Minibinder against a DUF6950 family protein from Gemmobacter: mutation notes

The target is a DUF6950 family protein from Gemmobacter, and the binder is a 92-residue minibinder.

Target sequence: MIEDIVAEVMARPFEWGEADCCTAACDVHLRLTGIDPMASYRGAYHGPRGALRLIRAEGGLPAMAARMAEAHGMRPCGWHPGALGLAQVRRQMALVIGLDQPGWWAGKTAGGYAPVREVVAAWRLL

Starting binder, the first baseline: DNDEEREDKILDKLFDGAMELIKNGASPDSKEFKEFEKEIRKELGDDPKLASYFYKLIFFMLQSSPDKKAQELVDAILDVIEKVLEKLEKEQ

Modelled complex:
Amino acid sequence: MIEDIVAEVMARPFEWGEADCCTAACDVHLRLTGIDPMASYRGAYHGPRGALRLIRAEGGLPAMAARMAEAHGMRPCGWHPGALGLAQVRRQMALVIGLDQPGWWAGKTAGGYAPVREVVAAWRLL
Amino acid sequence: DNDEEREDKILDKLFDGAMELIKNGASPDSKEFKEFEKEIRKELGDDPKLASYFYKLIFFMLQSSPDKKAQELVDAILDVIEKVLEKLEKEQ
Repeated sequence: MIEDIVAEVMARPFEWGEADCCTAACDVHLRLTGIDPMASYRGAYHGPRGALRLIRAEGGLPAMAARMAEAHGMRPCGWHPGALGLAQVRRQMALVIGLDQPGWWAGKTAGGYAPVREVVAAWRLL
Repeated sequence: DNDEEREDKILDKLFDGAMELIKNGASPDSKEFKEFEKEIRKELGDDPKLASYFYKLIFFMLQSSPDKKAQELVDAILDVIEKVLEKLEKEQ
């Protein structure tokens, strides 16, 4: 079940570059599909300031996520189990992963994960 | 780019100020917090791009904060920046 993988991957304490919202969602995607949408960004940033600089350089997380998906042959979709989603949280964006339960997603938190109901964009391998 | 270097210096200074408040366990009602609030308004009050960057940075701190006291202080900082952004958005 996807939620078992999510629980395992996202149980790690939050750590920028290793276990953040982007890496955690992409780690689950990698476990499910064998494809890491963040492959070119692993090791490219450290800490929250490094993450900000990377996202700023990419033109924002929405543009970055779309490029990552396209680079790995992922196609736009609605909710789907294991899809990579882009959710808005307050004034920020975060990457999330589609759960087996229709319309539900999971996003990394400080000590685990939380449910998310809506995304503004999503991609999956066909 | 000189603008990016200036922005980074301001963000570094404000980030360090936020970290010091968290390290010291400052209350949002404290004099230290009120002085920091004034500094946020001074540095970011006319710069919606930079205010948005600082919001992102502080939001990242919220995601990594391990205890409730730290999260409450970070939330209070986010509320200050939110008010700055709301004011700037109304002016546009």

Both the structures and the binding outcomes below are computed, by modelling each interface and scoring the model, and none of them has been measured.

With Y55R/S65L/L85I, binding is predicted to weaken. In the baseline, binder Y55 on helix 3 hydrogen-bonds to target R90 and lies against R91, binder L85 on helix 4 also rests on R91, and S65, in the loop after helix 3, only grazes A110. The model gives no trustworthy placement for this mutant, so its new contacts can't be read. Arginine at 55 probably suits the spot poorly, since it brings positive charge to two target arginines. The baseline stays.

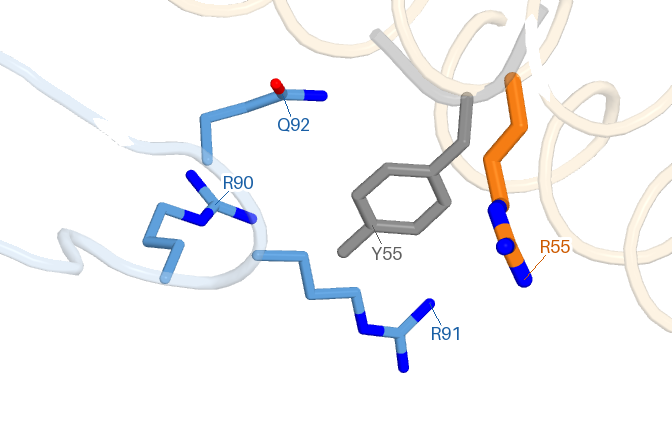
Close-up of Y55R, with the old side chain in gray, the new one in orange and target residues R90, R91 and Q92 in blue. Only one of the repeated predictions is pictured each time, with dashes for its possible hydrogen bonds; the text follows the consensus of the predictions, so the two can differ.

For the D8E/D12E/E89D variant, the interface with the target is predicted to bind far worse. All three mutations keep the negative charge and change only the side chain's length. In the baseline, binder D8 on helix 1 forms salt bridges with target R53 and R56, D12 one helical turn on pairs with R49, and E89 on helix 4 pairs with R91. The mutant's pose is unreliable, but the result hints that reach matters here as well as charge. The baseline is unchanged.

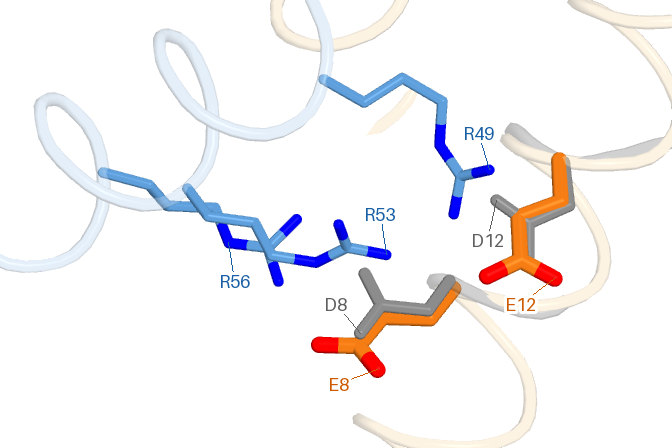
Close-up of D8E and D12E, with the variant laid onto the earlier design's pose, beside target residues R49, R53 and R56.

One would expect the D46K/F60L variant, compared with the baseline, to bind the target more weakly. Binder F60 on helix 3 sits against target W16, P48, A51 and L52, while D46, in a loop, has no steady contact with the target. Leucine is still greasy but smaller than phenylalanine, so it may fill this patch less fully. With no dependable pose and two mutations together, the cause stays open. Neither mutation is kept.

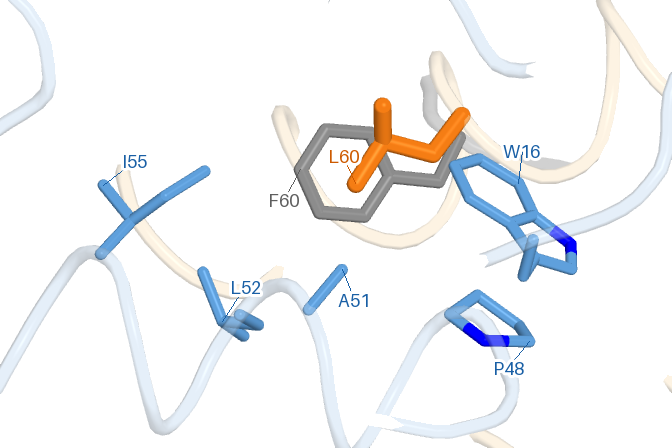
Close-up of F60L with target residues W16, P48, A51, L52 and I55.

Summary for K56L/D75N: a predicted improvement. Binder K56 on helix 3 touches target L52 and Q92; L56 keeps both and adds I55. On helix 4, D75's salt bridge with R90 becomes a hydrogen bond from N75, and binder E82 moves its own salt bridge from R91 to R90. Leucine plausibly suits position 56 because its neighbors L52 and I55 are greasy, though the two mutations aren't separated. Both carry forward into the new baseline.

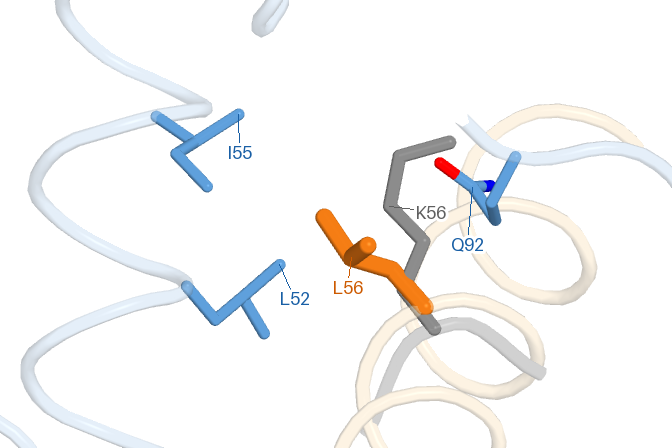
Close-up of K56L with target residues L52, I55 and Q92.

With D12V/E82S/E86R, binding is predicted to weaken. V12 still touches target R49 but can't form D12's salt bridge. On helix 4, S82 loses E82's salt bridge with R90 and only brushes R91, while R86 places positive charge close to R91. Binder Y55 also loses its hydrogen bonds to R90 and to the backbone of R91. The likely common thread is lost negative charge facing target arginines, though no single mutation can be blamed. The baseline stays as it was.

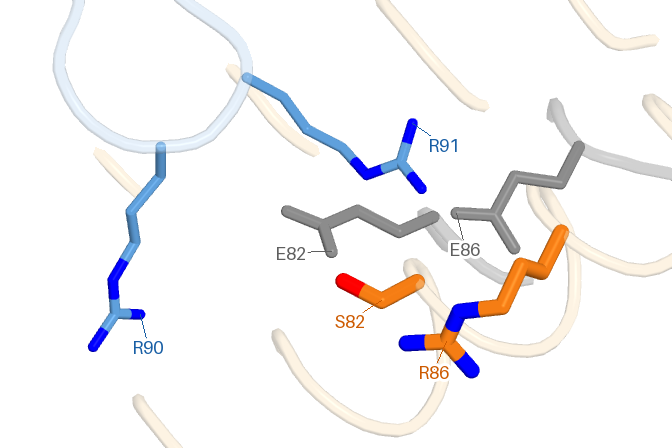
Close-up of E82S and E86R with target residues R90 and R91.

For the Y53V/L56R/Q63E variant, the interface with the target is predicted to bind far worse. All three positions are on binder helix 3. In the baseline, Y53 covers target L52 and R56, L56 rests on L52, I55 and Q92, and Q63 lies on F14 and pairs backbone to backbone with A110. The mutant has no reliable pose. A plausible problem is that R56 and E63 put charge where the target is mostly greasy. Nothing carries forward.

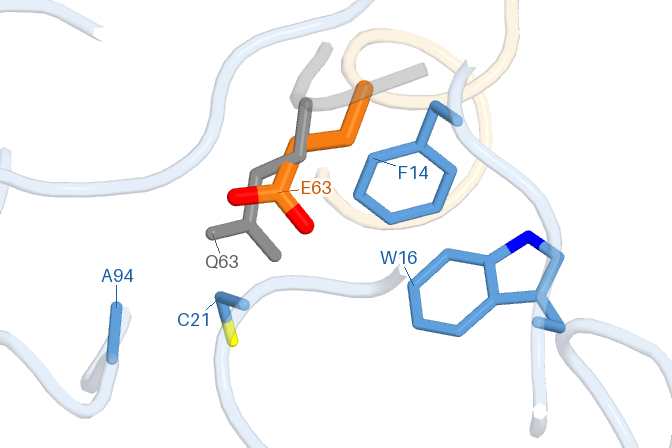
Close-up of Q63E with target residues F14, W16, C21 and A94.

One would expect the Y53S/S65T variant, compared with the baseline, to bind the target more tightly. On helix 3, binder Y53 touches target L52 and R56, whereas the much smaller S53 keeps only L52. T65, in the loop, grazes A110 just as S65 does, and binder D12 no longer packs on R49, though its salt bridge there remains. The contacts shrink slightly, so they don't explain the gain. Both mutations join the baseline.

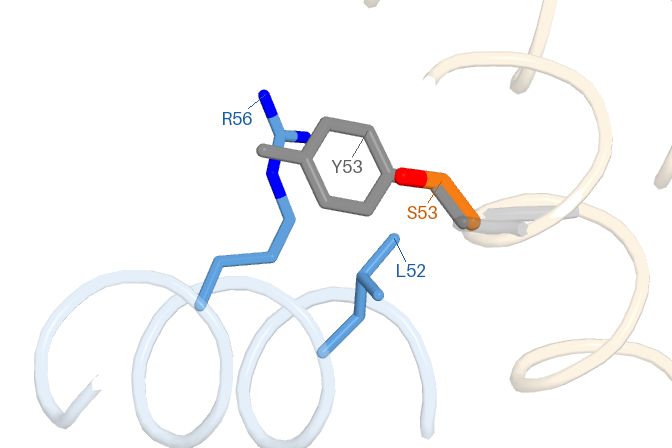
Close-up of Y53S with target residues L52 and R56.

Summary for L56A/F59Y/L85Q: a predicted setback. A56 on helix 3 barely reaches target L52 and Q92 and loses I55. Y59, also on helix 3, keeps F59's contacts with V89 and Q92, and Q85 on helix 4 still lies on R91. Nearby, binder F60 loses I55 and Y55 loses Q92. Alanine is probably too small to fill the space leucine occupied at 56, although the other two mutations may contribute. The baseline doesn't change.

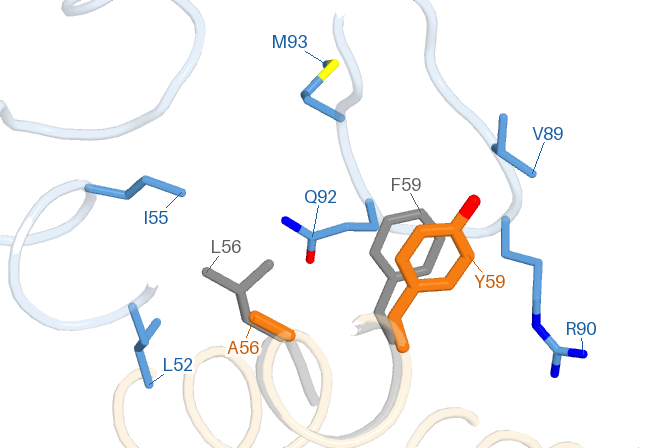
Close-up of F59Y and L56A with target residues L52, I55, V89, R90, Q92 and M93.

With F59L/F60Q, binding is predicted to weaken greatly. These helix 3 neighbors face different parts of the target: binder F59 covers V89 and Q92, while F60 sits against W16, P48, A51, L52 and I55. No confident placement of the mutant is available. Glutamine is polar, so it is probably a poor match for the greasy patch under position 60, but the share due to F59L is unknown. The baseline is retained.

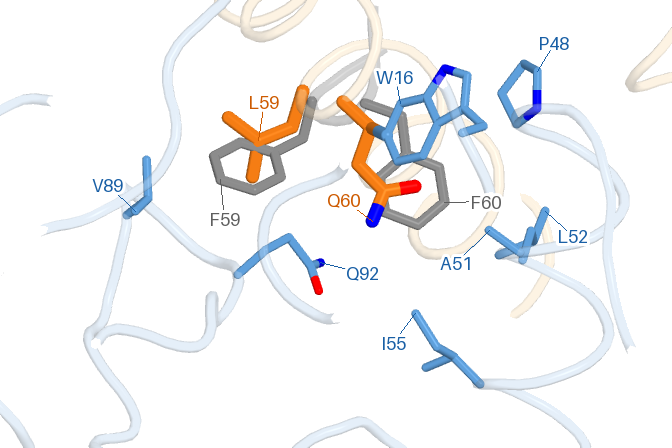
Close-up of F60Q and F59L with target residues W16, P48, A51, L52, I55, V89 and Q92.

For the F59M/F60L/E82D variant, the interface with the target is predicted to bind worse. Binder M59 keeps target V89 and Q92 and adds R90. L60 holds W16, P48, A51 and L52 but gives up I55. On helix 4, D82 pairs with R91 where E82 paired with R90. Binder S53 loses L52, while S64 gains W16. With contacts both won and lost, the interface gives no clear reason for the result. None of the three is adopted.

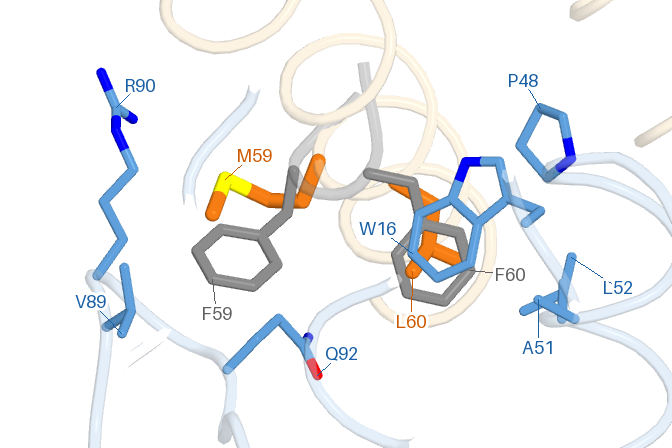
Close-up of F60L and F59M with target residues W16, P48, A51, L52, V89, R90 and Q92.

One would expect the L11F/L78F variant, compared with the baseline, to bind the target far more weakly. Binder L11 on helix 1 only skims target L52, and L78 on helix 4 rests on R90. The mutant's pose can't be trusted, so what the new rings touch is unknown. Phenylalanine is bulkier than leucine, and one or both sites may lack room for it. The baseline holds.

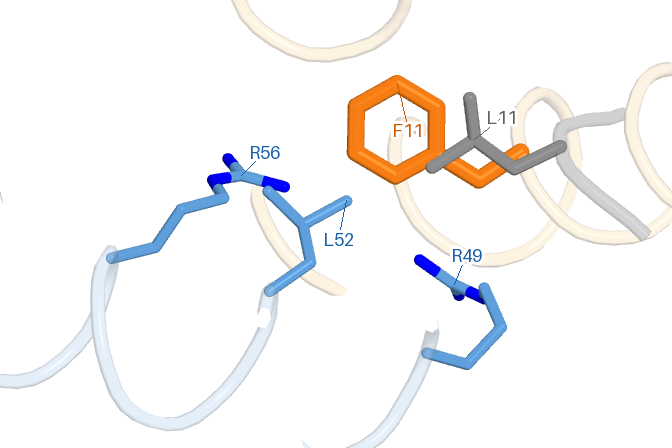
Close-up of L11F with target residues R49, L52 and R56.

Summary for Y55E/N75W/E89Y: a predicted setback. E55 on helix 3 gains a salt bridge with target R91 and a hydrogen bond to Q92, but loses Y55's hydrogen bond to R90. On helix 4, W75 packs on R90 instead of hydrogen-bonding to it, and Y89 lies on R91 without E89's salt bridge. One likely cost is that uncharged Y89 can't pair with R91 as glutamate does, though the three effects can't be separated. The baseline stands.

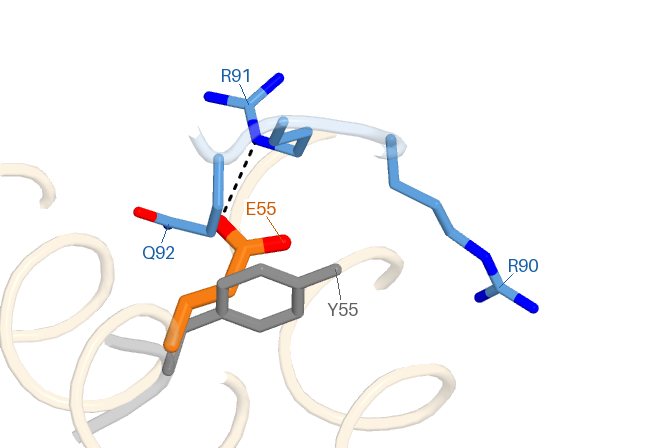
Close-up of Y55E with target residues R90, R91 and Q92.

With L11I/S64L/L85I, binding is predicted to weaken greatly. Binder I11 on helix 1 skims target L52 as before. L64, near the end of helix 3, packs on F14 and now also on W16, while I85 on helix 4 only brushes R91. Meanwhile Q63 loses its backbone pairing with A110, and P66 in the loop no longer touches A110. The bulk of L64 may push this end of the binder away from A110, but that is only an inference from a triple mutant. The baseline remains.

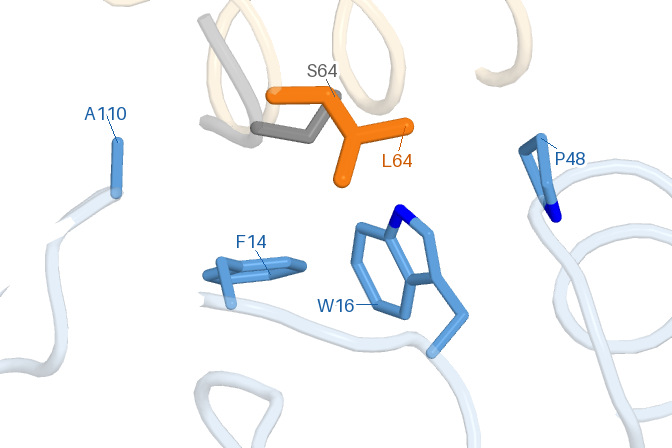
Close-up of S64L with target residues F14, W16, P48 and A110.

For the F60L/M61L/S64G variant, the interface with the target is predicted to bind better. All three positions are on helix 3. Binder L60 keeps target W16, P48, A51 and L52 but drops I55, L61 just reaches P48 where M61 had no steady contact, and G64 only grazes F14 and A110. S53 also loses L52. Overall the contacts are thinner, so they don't account for the gain, and F60L was part of two weaker mutants earlier. All three mutations enter the new baseline.

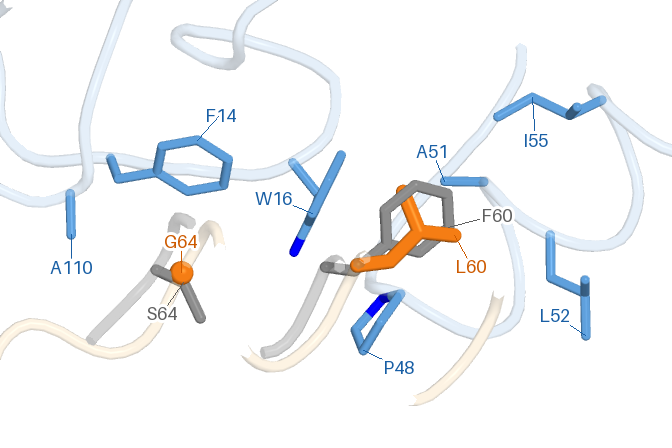
Close-up of F60L and S64G with target residues F14, W16, P48, A51, L52, I55 and A110.

One would expect the L11V/D79P variant, compared with the baseline, to bind the target more weakly. Binder V11 on helix 1 still skims target L52 but not R56. On helix 4, D79 forms a salt bridge with R90, and P79 has no steady contact at all. Binder E82 also stops packing on R91, and P66 leaves A110. Losing the negative charge that faces R90 is a likely part of the cost. Neither mutation is carried forward.

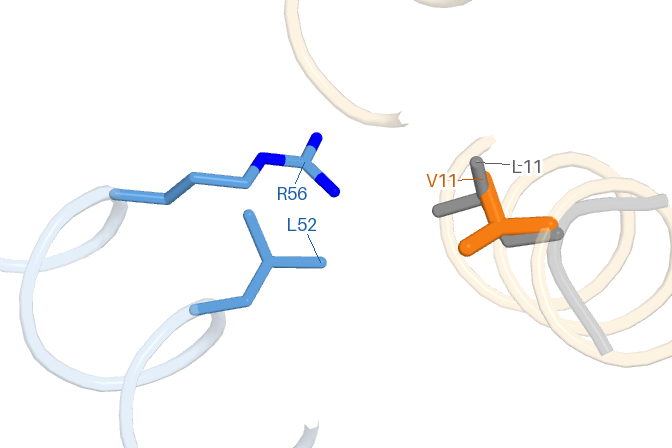
Close-up of L11V with target residues L52 and R56.

Summary for L60F/E82A/E86Q: a large predicted setback. On helix 3, F60 regains target I55, keeps the rest of its patch and adds a hydrogen bond from its backbone to W16. On helix 4, A82 loses E82's salt bridge with R90 and only brushes R91, while Q86 grazes R91 as E86 did. Helix 1 even gains salt bridges, D12 with R53 and D16 with R49. The lost charge at 82 probably hurts, but it doesn't clearly explain so large a drop. The baseline keeps L60, E82 and E86.

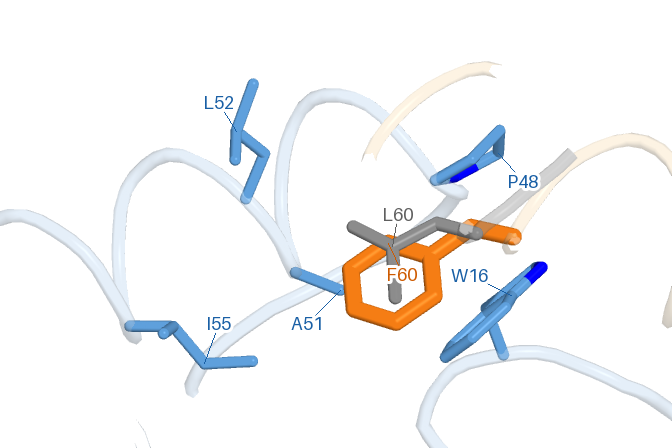
Close-up of L60F with target residues W16, P48, A51, L52 and I55.

With Y55Q/Q63Y, binding is predicted to weaken greatly. On helix 3, binder Q55 hydrogen-bonds to target Q92 and to the backbone of R90, but no longer packs on R91 as Y55 does. Y63 still covers F14 and reaches C21, while P66 loses A110. Glutamine has no aromatic ring to lay against R91, which may be part of the problem, yet the contacts alone don't explain the size of the drop. Both mutations are dropped.

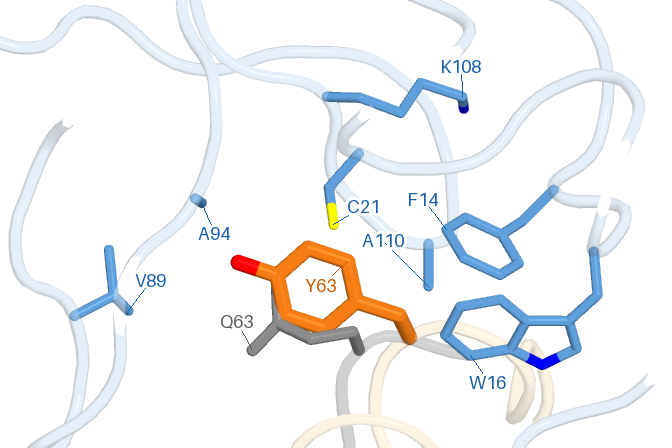
Close-up of Q63Y with target residues F14, W16, C21, V89, A94, K108 and A110.

The best design overall is therefore the baseline that F60L/M61L/S64G set. It differs from the starting binder by Y53S, K56L, F60L, M61L, S64G, S65T and D75N, and it is predicted to bind far better than that start, with a confidently modelled interface.

Final binder: DNDEEREDKILDKLFDGAMELIKNGASPDSKEFKEFEKEIRKELGDDPKLASSFYLLIFLLLQGTPDKKAQELVNAILDVIEKVLEKLEKEQ

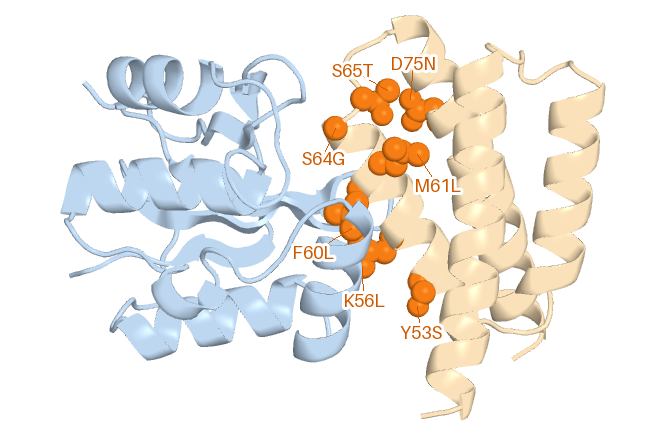
The whole final complex, with the target in pale blue, the binder in pale orange and the side chains that differ from the start as orange spheres.

What this target seems to want is a greasy helix 3 flanked by acidic side chains. The predictions favor leucine at binder position 56, against target L52, I55 and Q92: the mutants with arginine or alanine there all score worse, though always alongside other mutations. Position 57 is never varied, and its leucine sits on P48, R49 and L52 throughout. Position 59 favors phenylalanine against V89 and Q92, since the mutants carrying tyrosine, leucine or methionine all fall behind. Position 60 needs a greasy side chain for W16, P48, A51 and L52. Leucine is in the best design, but its record is mixed and seems to depend on its partners, while glutamine appears only in a much weaker mutant.

The target's arginines, R49, R53, R56, R90 and R91, call for negative charge. The predictions favor keeping D8 and D12 on helix 1, and D79, E82 and E89 on helix 4. Even swaps between aspartate and glutamate appear only in weaker mutants, so length may matter too. More negative charge isn't always the answer, however: N75 serves well with a hydrogen bond to R90, and Y55 outlasts arginine, glutamate and glutamine beside R91.

At the far end of helix 3, the predictions favor keeping Q63 on F14, with small residues at 64 and 65 near A110; glutamate or tyrosine at 63 and leucine at 64 or 65 occur only in weaker mutants. Small S53 is also accepted near L52 and R56. The things to avoid are positive charge facing the arginines, polar or undersized side chains in the greasy patch, and extra bulk at positions 11, 64 and 78. Because every mutant here combines mutations, each of these lessons is a lead to test one position at a time.